# Reading a Nanobody Interface on the Ribonuclease P Protein Component

Target, the ribonuclease P protein component from the Terrabacteria group: MNRKYSLKKNRDIEKLIQAKHSVGNKYYAIYYQSGDLKIAVSPSRKIKSAVARNYEKRVAKEILRPLLPNLSGITMLLIIKNTVQELSFIEKKDQIEFLIKKIIKEKK

Starting nanobody, with both chains numbered sequentially from their first residue: QVQLQESGGGLVQAGGSLRLSCAASGRDSDLLDMGWFRQAPGKEREFVAAIYSLSGDTKYVDSVKGRFTISRDNSKNTVYLEMNSLKPEDTAVYYCGAAWNPTSSYLSLSKIEYWGQGTQVTVSS

A model of the two together, with the target as the first chain:
């Protein structure tokens, strides 16, 4: 993912969580609001291994990267739940894309 | 409501080519994942190819890889299936299918929410 799209400041992440715009399922949650295109990806602490957390973060970022043209005007935080460890890459892609479709529909 | 309209089927000699089109209409239909399926006489409907709306990723059944190409024109909200090097075993009714929320590696039959009417493709020897 291009570094210019990374959401880095804790204060900004906390504002997203408080903004009350979210979508989610068993595997992921996305908090979002209008703003510059900025993205944070945060794995759940319930994923015990640091290697597993880094892997899931990397996978989610790879899935999001081709979707960025659809996300202009959105600042978001993607939360990775521990249940993703039961999913294949394609299943993770499907789950993330479905949530992104919900966000795009809500903006229309 | 979402509607799918196929076109482009017909009769062609083995080794020939056809281009199928599926025009989608309805609210938010640009967000549908779409694909082509086919049903030969006496057989069950089978997956042929899919294209995912946001990523543009494509998938194909092995028997058509290298011969068929799925593509999408977002300005027309239309999906195409370019079929080259056609064989008699490609003879079938070809259906356009679409879904909001596919799961697994294919756009599976059980997840299709909208179907077109089908278009006949006949490949003669």
């Amino acid at each position: 993912m291009n570094r210019k799209y990374s959401l880095k400041k804790n204060r900004d992440i906390e504002k997203l969580i408080q903004a009350k715009h979210s979508v989610g399922n068993k595997y992921y949650a996305i908090y979002y609001q209008s703003g510059d295109l900025k993205i944070a990806v945060s794995p759940s602490r319930k994923i015990k291994s640091a290697v597993a957390r880094n892997y899931e973060k990397r996978v989610a970022k790879e899935i999001l990267r081709p979707l960025l043209p659809n996300l202009s005007g959105i600042t978001m935080l993607l939360i990775i739940k521990n249940t993703v460890q039961e999913l294949s890459f394609i299943e993770k892609k499907d789950q993330i894309e479905f949530l992104i479709k919900k966000i795009i529909k809500e903006k229309k | 409501q979402v509607q799918l309209q196929e076109s482009g089927g017909g009769l062609v000699q083995a080794g020939g080519s056809l281009r199928l089109s599926c025009a989608a209409s309805g609210r938010d239909s640009d967000l549908l994942d779409m694909g082509w399926f086919r049903q030969a006489p006496g057989k069950e409907r089978e997956f042929v190819a899919a294209i995912y709306s946001l990523s543009g990723d494509t998938k194909y059944v092995d028997s058509v890889k290298g011969r068929f190409t799925i593509s999408r024109d977002n300005s027309k909200n239309t999906v195409y299936l370019e079929m080259n090097s056609l064989k008699p075993e490609d003879t079938a009714v070809y259906y356009c299918g679409a879904a909001w929320n596919p799961t697994s590696s294919y756009l599976s039959l059980s997840k299709i929410e909208y179907w077109g009417q089908g278009t006949q493709v006949t490949v003669s020897s």

Nobody has made or tested any binder described here; the structures are computed, and so are all the statements about binding.

## 1. L32T and L54I

What happens when Leu32 in CDR1 becomes threonine and Leu54 in CDR2 becomes isoleucine?

Prediction: this mutant is predicted to bind more weakly than the parent sequence, which stays as it was. In the parent, Leu54 lies against the target's Leu67, Ile100, Lys101 and Ile104, while Leu32 has no lasting target contact. The mutant's modelled complex is too uncertain to show new contacts. Isoleucine is as nonpolar as leucine, so perhaps its different shape fits less well, but the two mutations cannot be separated.

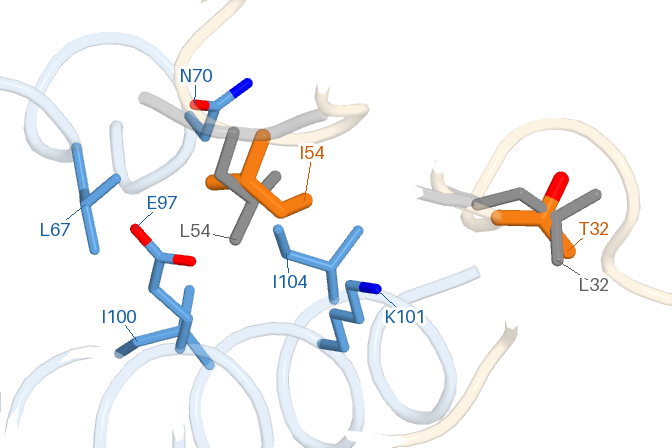
Close-up of L54I and L32T, with the old side chains gray, the new ones orange, and target residues Leu67, Asn70, Glu97, Ile100, Lys101 and Ile104 blue. The close-ups each come from a single predicted structure, whose polar contacts are dashed; a bond that most other predictions lack is treated as absent in the text.

## 2. L54S and S105I

Here a nonpolar side chain turns polar in CDR2 (L54S), and a polar one turns nonpolar in CDR3 (S105I). Does the exchange balance out?

Prediction: no, the mutant is predicted to bind more weakly, and the parent sequence is kept. Leu54 covers Leu67, Ile100 and Ile104 on the target, whereas Ser105 has no steady partner there. No reliable arrangement emerges for the mutant. A likely reason is that small, polar serine cannot replace leucine's nonpolar surface, though S105I may also contribute.

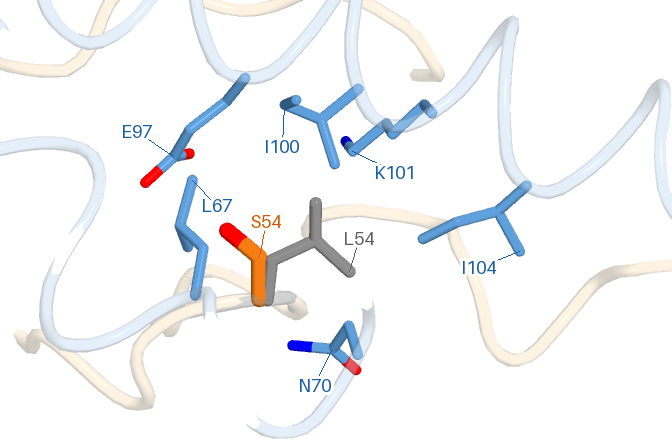
Close-up of L54S laid onto the earlier design's pose, with target residues Leu67, Asn70, Glu97, Ile100, Lys101 and Ile104.

## 3. D33Y, L54W and T103Y

Can three large aromatic residues, one in each CDR, give the nanobody a better grip?

Prediction: the mutant is predicted to bind much more weakly, so none of the three is carried forward. Before mutation, Asp33 forms a salt bridge with the target's Lys101, despite sitting near the like-charged Glu97. Leu54 fills its nonpolar site, and Thr103 only grazes Asp94. The mutant's placement on the target is unreliable. Losing the negative charge at position 33 probably hurts, but the added bulk could matter as well.

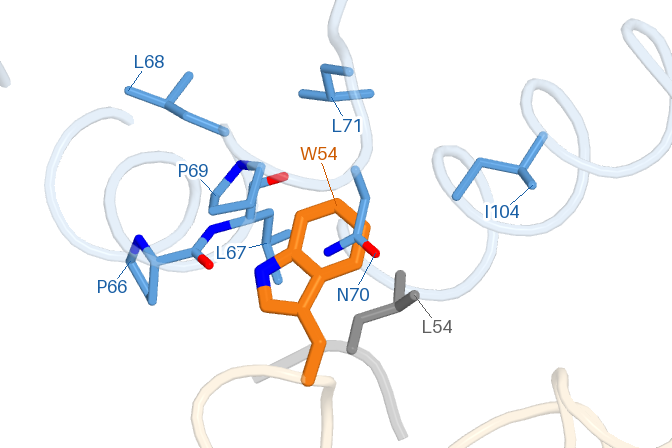
Close-up of L54W laid onto the earlier design's pose, with target residues Pro66, Leu67, Leu68, Pro69, Asn70, Leu71 and Ile104.

## 4. W100A, N101P and S105W

All three mutations fall in CDR3: one tryptophan goes, another arrives five positions later, and a proline lands between them. What follows?

Prediction: binding is predicted to be much weaker, and the parent sequence remains in place. Trp100 rests on the target's Lys105 and makes a backbone hydrogen bond to Lys101; Asn101 touches Phe98. Ser105 has no steady contact to lose. The model offers no dependable pose for the mutant. Alanine removes most of the contact surface at position 100, a plausible but unproven cause in a triple mutant.

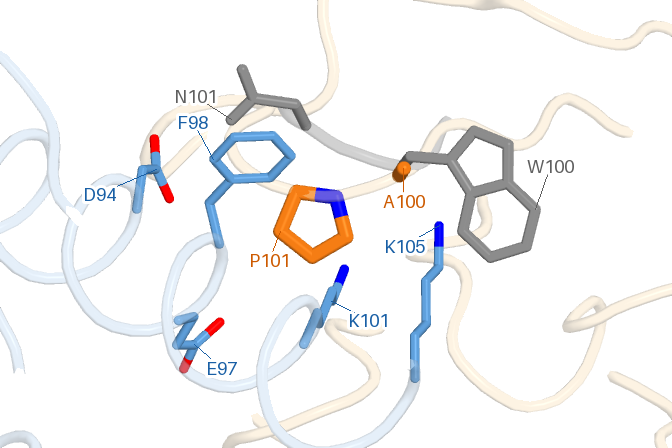
Close-up of N101P and W100A laid onto the earlier design's pose, with target residues Asp94, Glu97, Phe98, Lys101 and Lys105.

## 5. S53Y and D57E

In CDR2, Ser53 becomes a bulky tyrosine, while Asp57 becomes glutamate, keeping its charge on a longer side chain. Is the charge enough?

Prediction: apparently not, as the mutant is predicted to bind more weakly and is set aside. Asp57 has a salt bridge with the target's Lys93, and Ser53 makes only slight contact with Lys101. The mutant's contacts cannot be read with confidence. Since glutamate keeps the negative charge, size is the likelier problem, at either position or both.

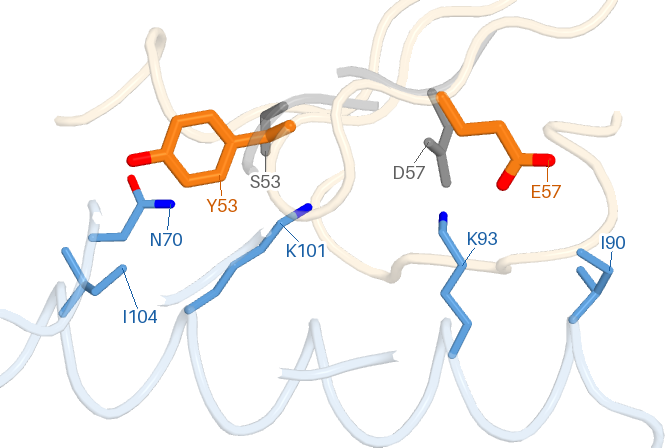
Close-up of D57E and S53Y laid onto the earlier design's pose, with target residues Asn70, Ile90, Lys93, Lys101 and Ile104.

## 6. D28T, L32I and N101Y

Two mutations sit in CDR1, D28T and L32I, and one in CDR3, N101Y. Does the new aromatic residue make up for the lost charge?

Prediction: this mutant is predicted to bind much more weakly, leaving the parent sequence unchanged. Asp28 contacts the target's Lys105 and forms a salt bridge with Lys108. Asn101 touches Phe98, and Leu32 has no steady contact. The mutant yields no trustworthy pose. Threonine is uncharged and cannot form that salt bridge, which may explain part of the drop.

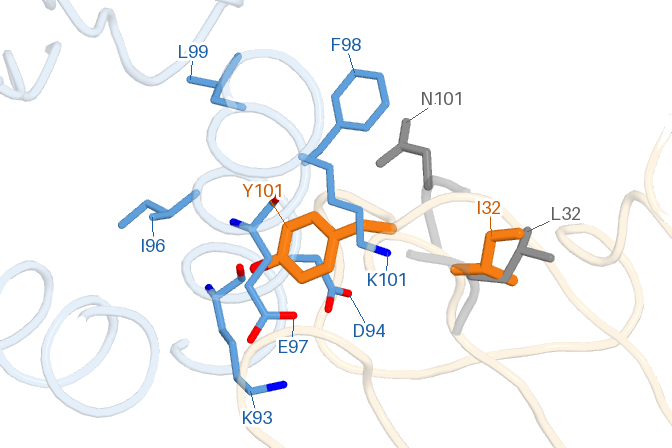
Close-up of N101Y and L32I laid onto the earlier design's pose, with target residues Lys93, Asp94, Ile96, Glu97, Phe98, Leu99 and Lys101.

## 7. L31D and D33Q

CDR1 now gains a negative charge at position 31 and loses one at position 33. Does it matter where the charge sits?

Prediction: it seems to, because the mutant is predicted to bind much more weakly and the parent sequence stands. Leu31 lies on the target's Ile104 and Lys105, with a backbone hydrogen bond to Lys101. Asp33 has a salt bridge with that same lysine. The mutant's interface is not resolved reliably. Charged aspartate is probably a poor substitute for leucine beside Ile104, and neutral glutamine cannot keep the salt bridge.

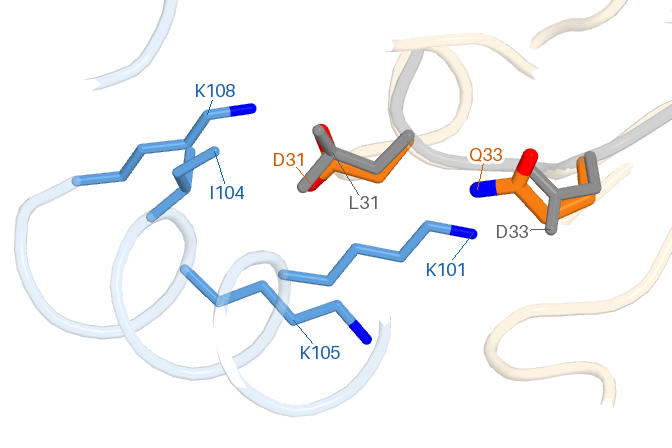
Close-up of L31D and D33Q laid onto the earlier design's pose, with target residues Lys101, Ile104, Lys105 and Lys108.

## 8. L32F, W100F and N101Y

Consider three aromatic replacements: phenylalanine at position 32 in CDR1, then phenylalanine and tyrosine at positions 100 and 101 in CDR3. Where does this mixture lead?

Prediction: the mutant is predicted to bind more tightly, and all three mutations join the parent sequence. Phe100 keeps the backbone hydrogen bond to the target's Lys101 and now lies against Phe98 and Lys101, rather than Lys105. Tyr101 still touches Phe98, as Asn101 did, and position 32 remains without a steady contact. Aromatic side chains plausibly suit the surface around Phe98. N101Y also appeared in the weaker mutant 6, so the gain belongs to the combination.

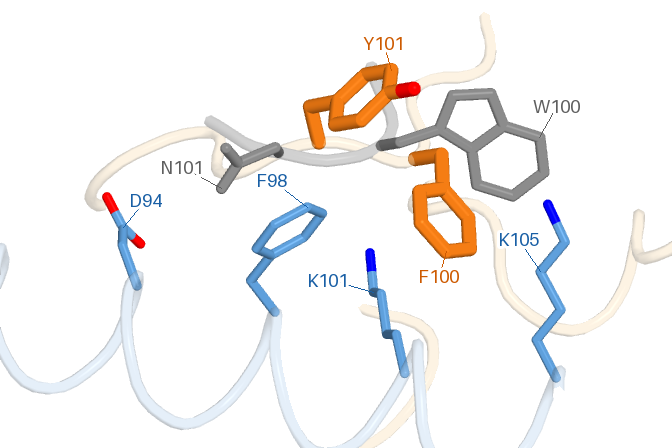
Close-up of W100F and N101Y, with target residues Asp94, Phe98, Lys101 and Lys105.

## 9. S105M and Y106S

Near the end of CDR3, Ser105 becomes methionine and Tyr106 becomes serine. Could such changes affect the interface?

Prediction: the mutant is predicted to bind more tightly, so Met105 and Ser106 enter the parent sequence. Neither new residue has a steady target contact; Ser105 had only brushed Ile90. The visible gain is elsewhere: Tyr52 in CDR2 now hydrogen-bonds to the target's Asp94 and lies against Glu97. The loop may have shifted enough to allow this, but the contacts do not show which mutation is responsible.

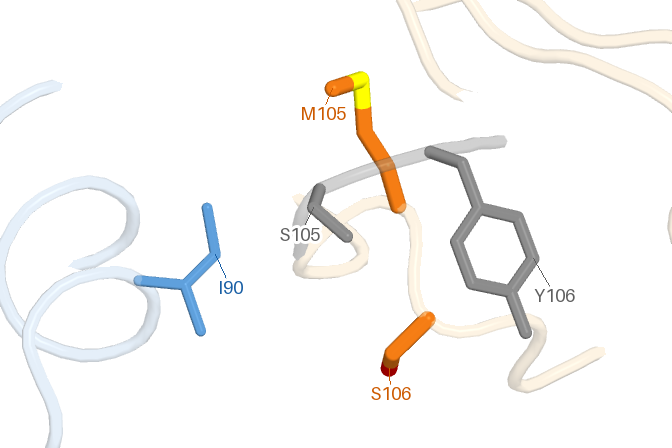
Close-up of S105M and Y106S, with target residue Ile90.

## 10. L31I, F32T and P102T

One nonpolar residue is swapped for another (L31I), and two more become threonine (F32T in CDR1 and P102T in CDR3). How much does the interface tolerate?

Prediction: very little, since the mutant is predicted to bind much more weakly and the parent sequence is retained. Leu31 contacts the target's Ile104 and Lys105, Phe32 makes slight contact with Lys101, and Pro102 rests on Asp94 and Phe98. None of this can be traced reliably in the mutant. The loss of nonpolar surface at positions 32 and 102 is one possible reason.

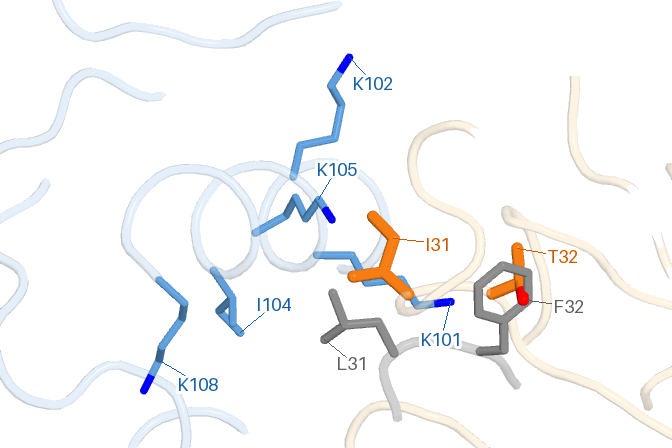
Close-up of L31I and F32T, with target residues Lys101, Lys102, Ile104, Lys105 and Lys108.

## 11. Y52G, A99Q and F100W

In CDR2, Tyr52 is cut back to glycine. In CDR3, Ala99 becomes glutamine and Phe100 returns to tryptophan. Which contacts survive?

Prediction: the mutant is predicted to bind more weakly, so the parent sequence does not change. Trp100 keeps every listed contact of Phe100, touching the target's Phe98, Lys101 and Lys105 and retaining the backbone hydrogen bond to Lys101. Gln99, like Ala99, only skims Lys101. Gly52, however, loses Tyr52's hydrogen bond to Asp94 and its contact with Glu97. That is the clearest visible loss, but it may not be the whole cause.

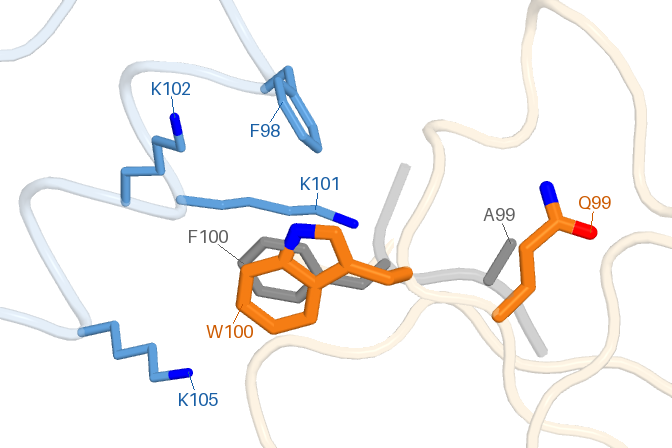
Close-up of F100W and A99Q, with target residues Phe98, Lys101, Lys102 and Lys105.

## 12. L54K and P102R

What if two nonpolar positions, Leu54 in CDR2 and Pro102 in CDR3, both become positively charged?

Prediction: the mutant is predicted to bind much more weakly, and neither mutation is kept. Leu54 now touches Asn70, Ile100, Lys101 and Ile104 on the target, while Pro102 lies on Asp94 and Phe98. The mutant has no dependable pose. Lys54 would bring a positive charge close to the target's Lys101, so repulsion is a reasonable suspicion, though P102R's share is unknown.

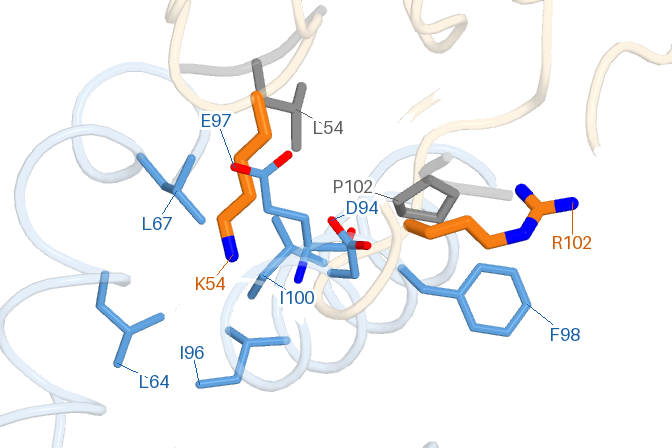
Close-up of P102R and L54K laid onto the earlier design's pose, with target residues Leu64, Leu67, Asp94, Ile96, Glu97, Phe98 and Ile100.

## 13. F100Y and S104T

These CDR3 mutations look mild: F100Y adds a hydroxyl, and S104T adds a methyl group. Are they mild in effect?

Prediction: far from it, as the mutant is predicted to bind much more weakly than the parent sequence, which continues unchanged. Phe100 contacts the target's Phe98, Lys101 and Lys105, and Ser104 hydrogen-bonds to Asp94 through both its backbone and its side chain. The mutant's pose is unreliable. Tyrosine is still aromatic and threonine still has a hydroxyl, so the known contacts do not explain so large a drop.

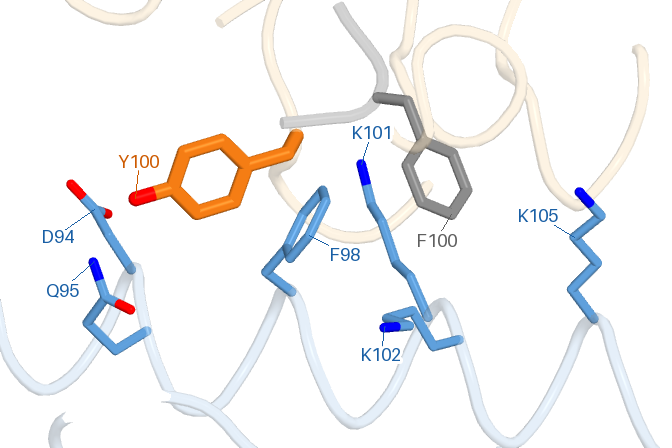
Close-up of F100Y, with target residues Asp94, Gln95, Phe98, Lys101, Lys102 and Lys105.

## 14. A99F, F100D and S104N

Now phenylalanine appears at position 99, aspartate replaces it at position 100, and Ser104 becomes asparagine. With lysines nearby, does the negative charge help CDR3?

Prediction: the mutant is predicted to bind much more weakly, and the parent sequence holds. Phe100 lies against the target's Phe98 as well as Lys101 and Lys105; Ala99 has only slight contact, and Ser104 hydrogen-bonds to Asp94. The mutant's contacts remain unclear. Aspartate could attract lysines but offers no aromatic surface for Phe98, which may be the greater cost.

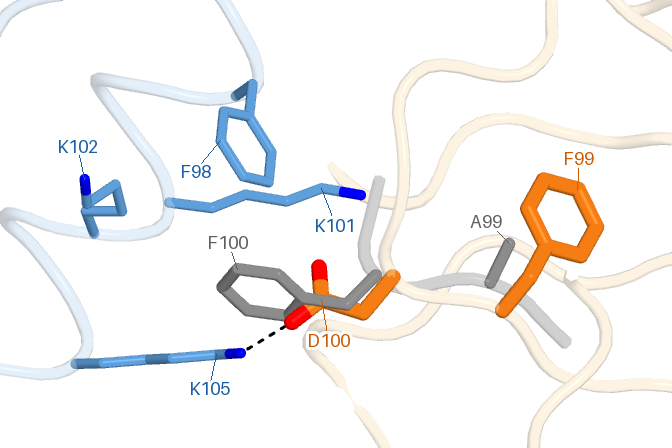
Close-up of F100D and A99F, with target residues Phe98, Lys101, Lys102 and Lys105.

## 15. L31F and L54K

Leu31 in CDR1 grows into phenylalanine, and Leu54 in CDR2 becomes lysine. Can a larger nonpolar residue offset a new charge?

Prediction: there is no sign of it; the mutant is predicted to bind much more weakly, and the parent sequence is kept. Leu31 touches the target's Ile104 and Lys105, and Leu54 also reaches Ile104, along with Asn70, Ile100 and Lys101. No reliable pose replaces these contacts. As in mutant 12, a positive charge near Lys101 is a likely liability, but the bulk of Phe31 may add to it.

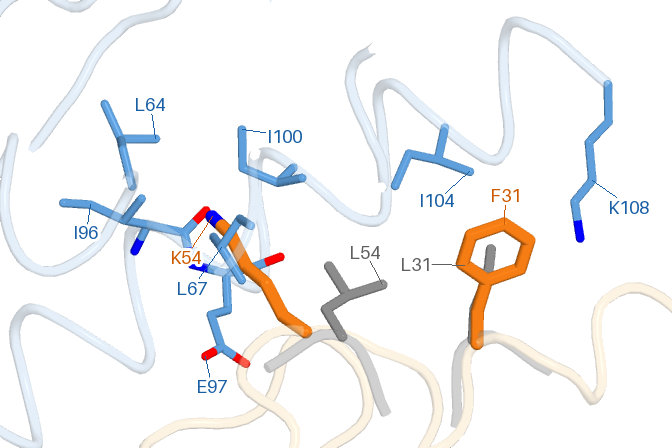
Close-up of L31F and L54K laid onto the earlier design's pose, with target residues Leu64, Leu67, Ile96, Glu97, Ile100, Ile104 and Lys108.

## 16. Y52G and M105S

Tyr52 in CDR2 becomes glycine again, this time while Met105 in CDR3 returns to the original serine. What does the pair do?

Prediction: the mutant is predicted to bind much more tightly, and both mutations are carried forward. Gly52 gives up the hydrogen bond to the target's Asp94 and the contact with Glu97. In return, Ser105 touches Ile90 and hydrogen-bonds to Lys93, while Tyr101 gains a hydrogen bond to Gln95. Small, polar serine probably suits this spot better than methionine, although the two mutations were not tried apart.

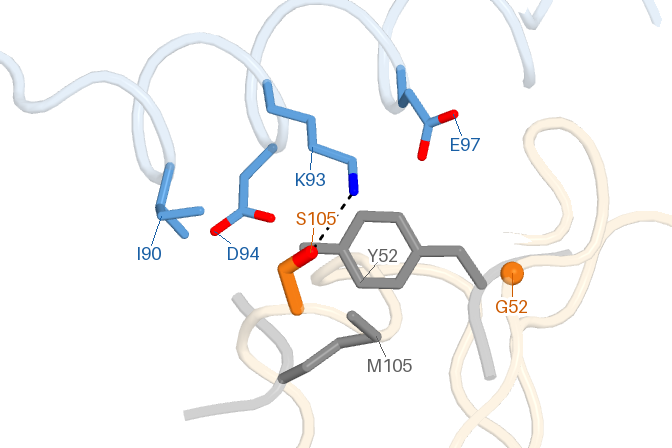
Close-up of M105S and Y52G, with target residues Ile90, Lys93, Asp94 and Glu97.

## 17. L54I and T103N

Isoleucine returns at position 54 in CDR2, now joined by T103N in CDR3. Does it fare differently in this parent sequence?

Prediction: the mutant is predicted to bind more weakly, so the parent sequence stays. Ile54 still touches the target's Leu67, Asn70 and Ile100, but Leu54's backbone hydrogen bond to Asn70 and its contact with Ile104 are gone. Thr103 had contacted Lys93, Asp94 and Glu97 and hydrogen-bonded to Asp94 through backbone and side chain; Asn103 just grazes Asp94. Ser105 also leaves Ile90. The broad loss of contacts fits the weaker prediction, without assigning it to one mutation.

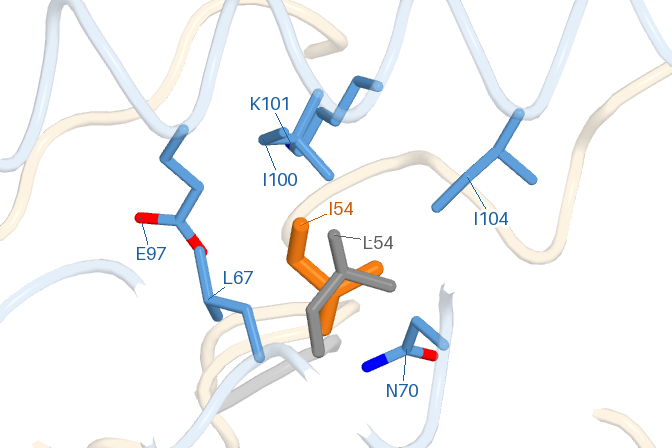
Close-up of L54I, with target residues Leu67, Asn70, Glu97, Ile100, Lys101 and Ile104.

## 18. L54A and S55G

Two neighbors in CDR2 shrink, Leu54 to alanine and Ser55 to glycine. How much does that small volume matter?

Prediction: a great deal, it seems, for the mutant is predicted to bind much more weakly and is not adopted. Leu54 lies against the target's Asn70 and Ile104 and has a backbone hydrogen bond to Asn70. Ser55 makes only light contact with Pro66, Leu67, Lys93 and Glu97. The mutant's pose cannot be trusted. Alanine offers less nonpolar surface than leucine, a probable contributor alongside any effect of S55G.

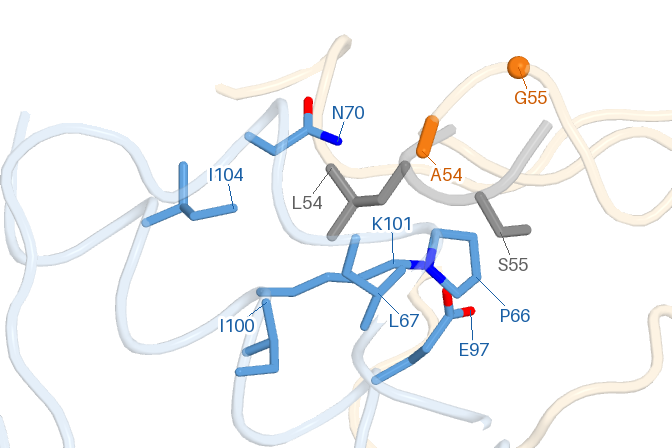
Close-up of L54A and S55G laid onto the earlier design's pose, with target residues Pro66, Leu67, Asn70, Glu97, Ile100, Lys101 and Ile104.

## 19. S55D and Y101I

Ser55 in CDR2 gains a negative charge, and Tyr101 in CDR3 becomes isoleucine. Can a nonpolar residue stand in for tyrosine?

Prediction: not in this pairing, which is predicted to bind much more weakly, leaving the parent sequence in place. Tyr101 touches the target's Asp94 and Phe98 and hydrogen-bonds to Gln95; Ser55 has only light contacts, including Lys93 and Glu97. The mutant gives no clear interface. Isoleucine has neither an aromatic ring nor a hydroxyl, which may account for some of the loss, while Asp55 could be repelled by Glu97.

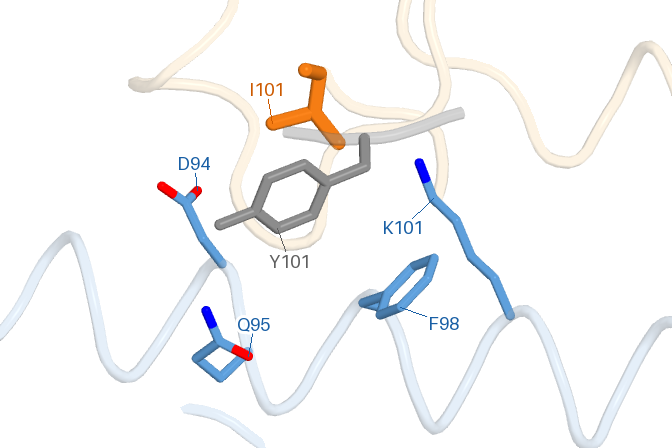
Close-up of Y101I laid onto the earlier design's pose, with target residues Asp94, Gln95, Phe98 and Lys101.

## The final design

The best design overall is mutant 16, predicted to bind much more tightly than the starting nanobody. It differs from the start by L32F, Y52G, W100F, N101Y and Y106S: QVQLQESGGGLVQAGGSLRLSCAASGRDSDLFDMGWFRQAPGKEREFVAAIGSLSGDTKYVDSVKGRFTISRDNSKNTVYLEMNSLKPEDTAVYYCGAAFYPTSSSLSLSKIEYWGQGTQVTVSS

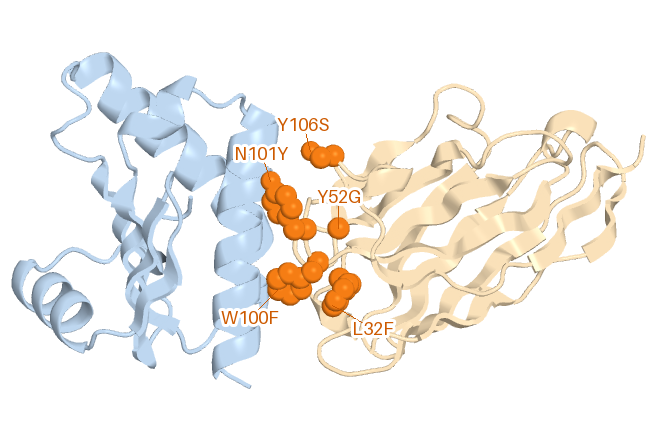
The whole final complex, with the target pale blue, the binder pale orange, and the side chains that differ from the start shown as orange spheres.

## What this target wants from a binder

The predictions favor nonpolar leucine at binder positions 31 and 54, facing the target's Ile104 and neighboring residues. Every mutant that changed either leucine is predicted to be weaker, whether the replacement was polar, charged, smaller, larger or merely a different shape. Each also carried another mutation, so the size of each leucine's own contribution is unknown.

Negative charge suits binder positions 28, 33 and 57, where aspartates pair with the target's Lys105, Lys101 and Lys93. Replacing any of them accompanied a loss, even when glutamate kept the charge at position 57.

In CDR3, an aromatic residue at position 100 suits the surface around Phe98 and Lys101. Phenylalanine is in the best design and tryptophan can keep the same contacts, but the mutant with tyrosine fared badly, so aromaticity alone is not a guarantee. Tyr101 adds contact with Phe98 and a hydrogen bond to Gln95, though it helped only in some combinations. Pro102 and Thr103 are best left alone, and small, polar serines at 105 and 106 can hydrogen-bond to Lys93 and Asp94.

Tyr52 is a caution against counting contacts one at a time: its loss appears in both a weaker mutant and the best one. Above all, the predictions advise against placing lysine at position 54, trimming the leucines, or removing the aspartates that face the target's lysines.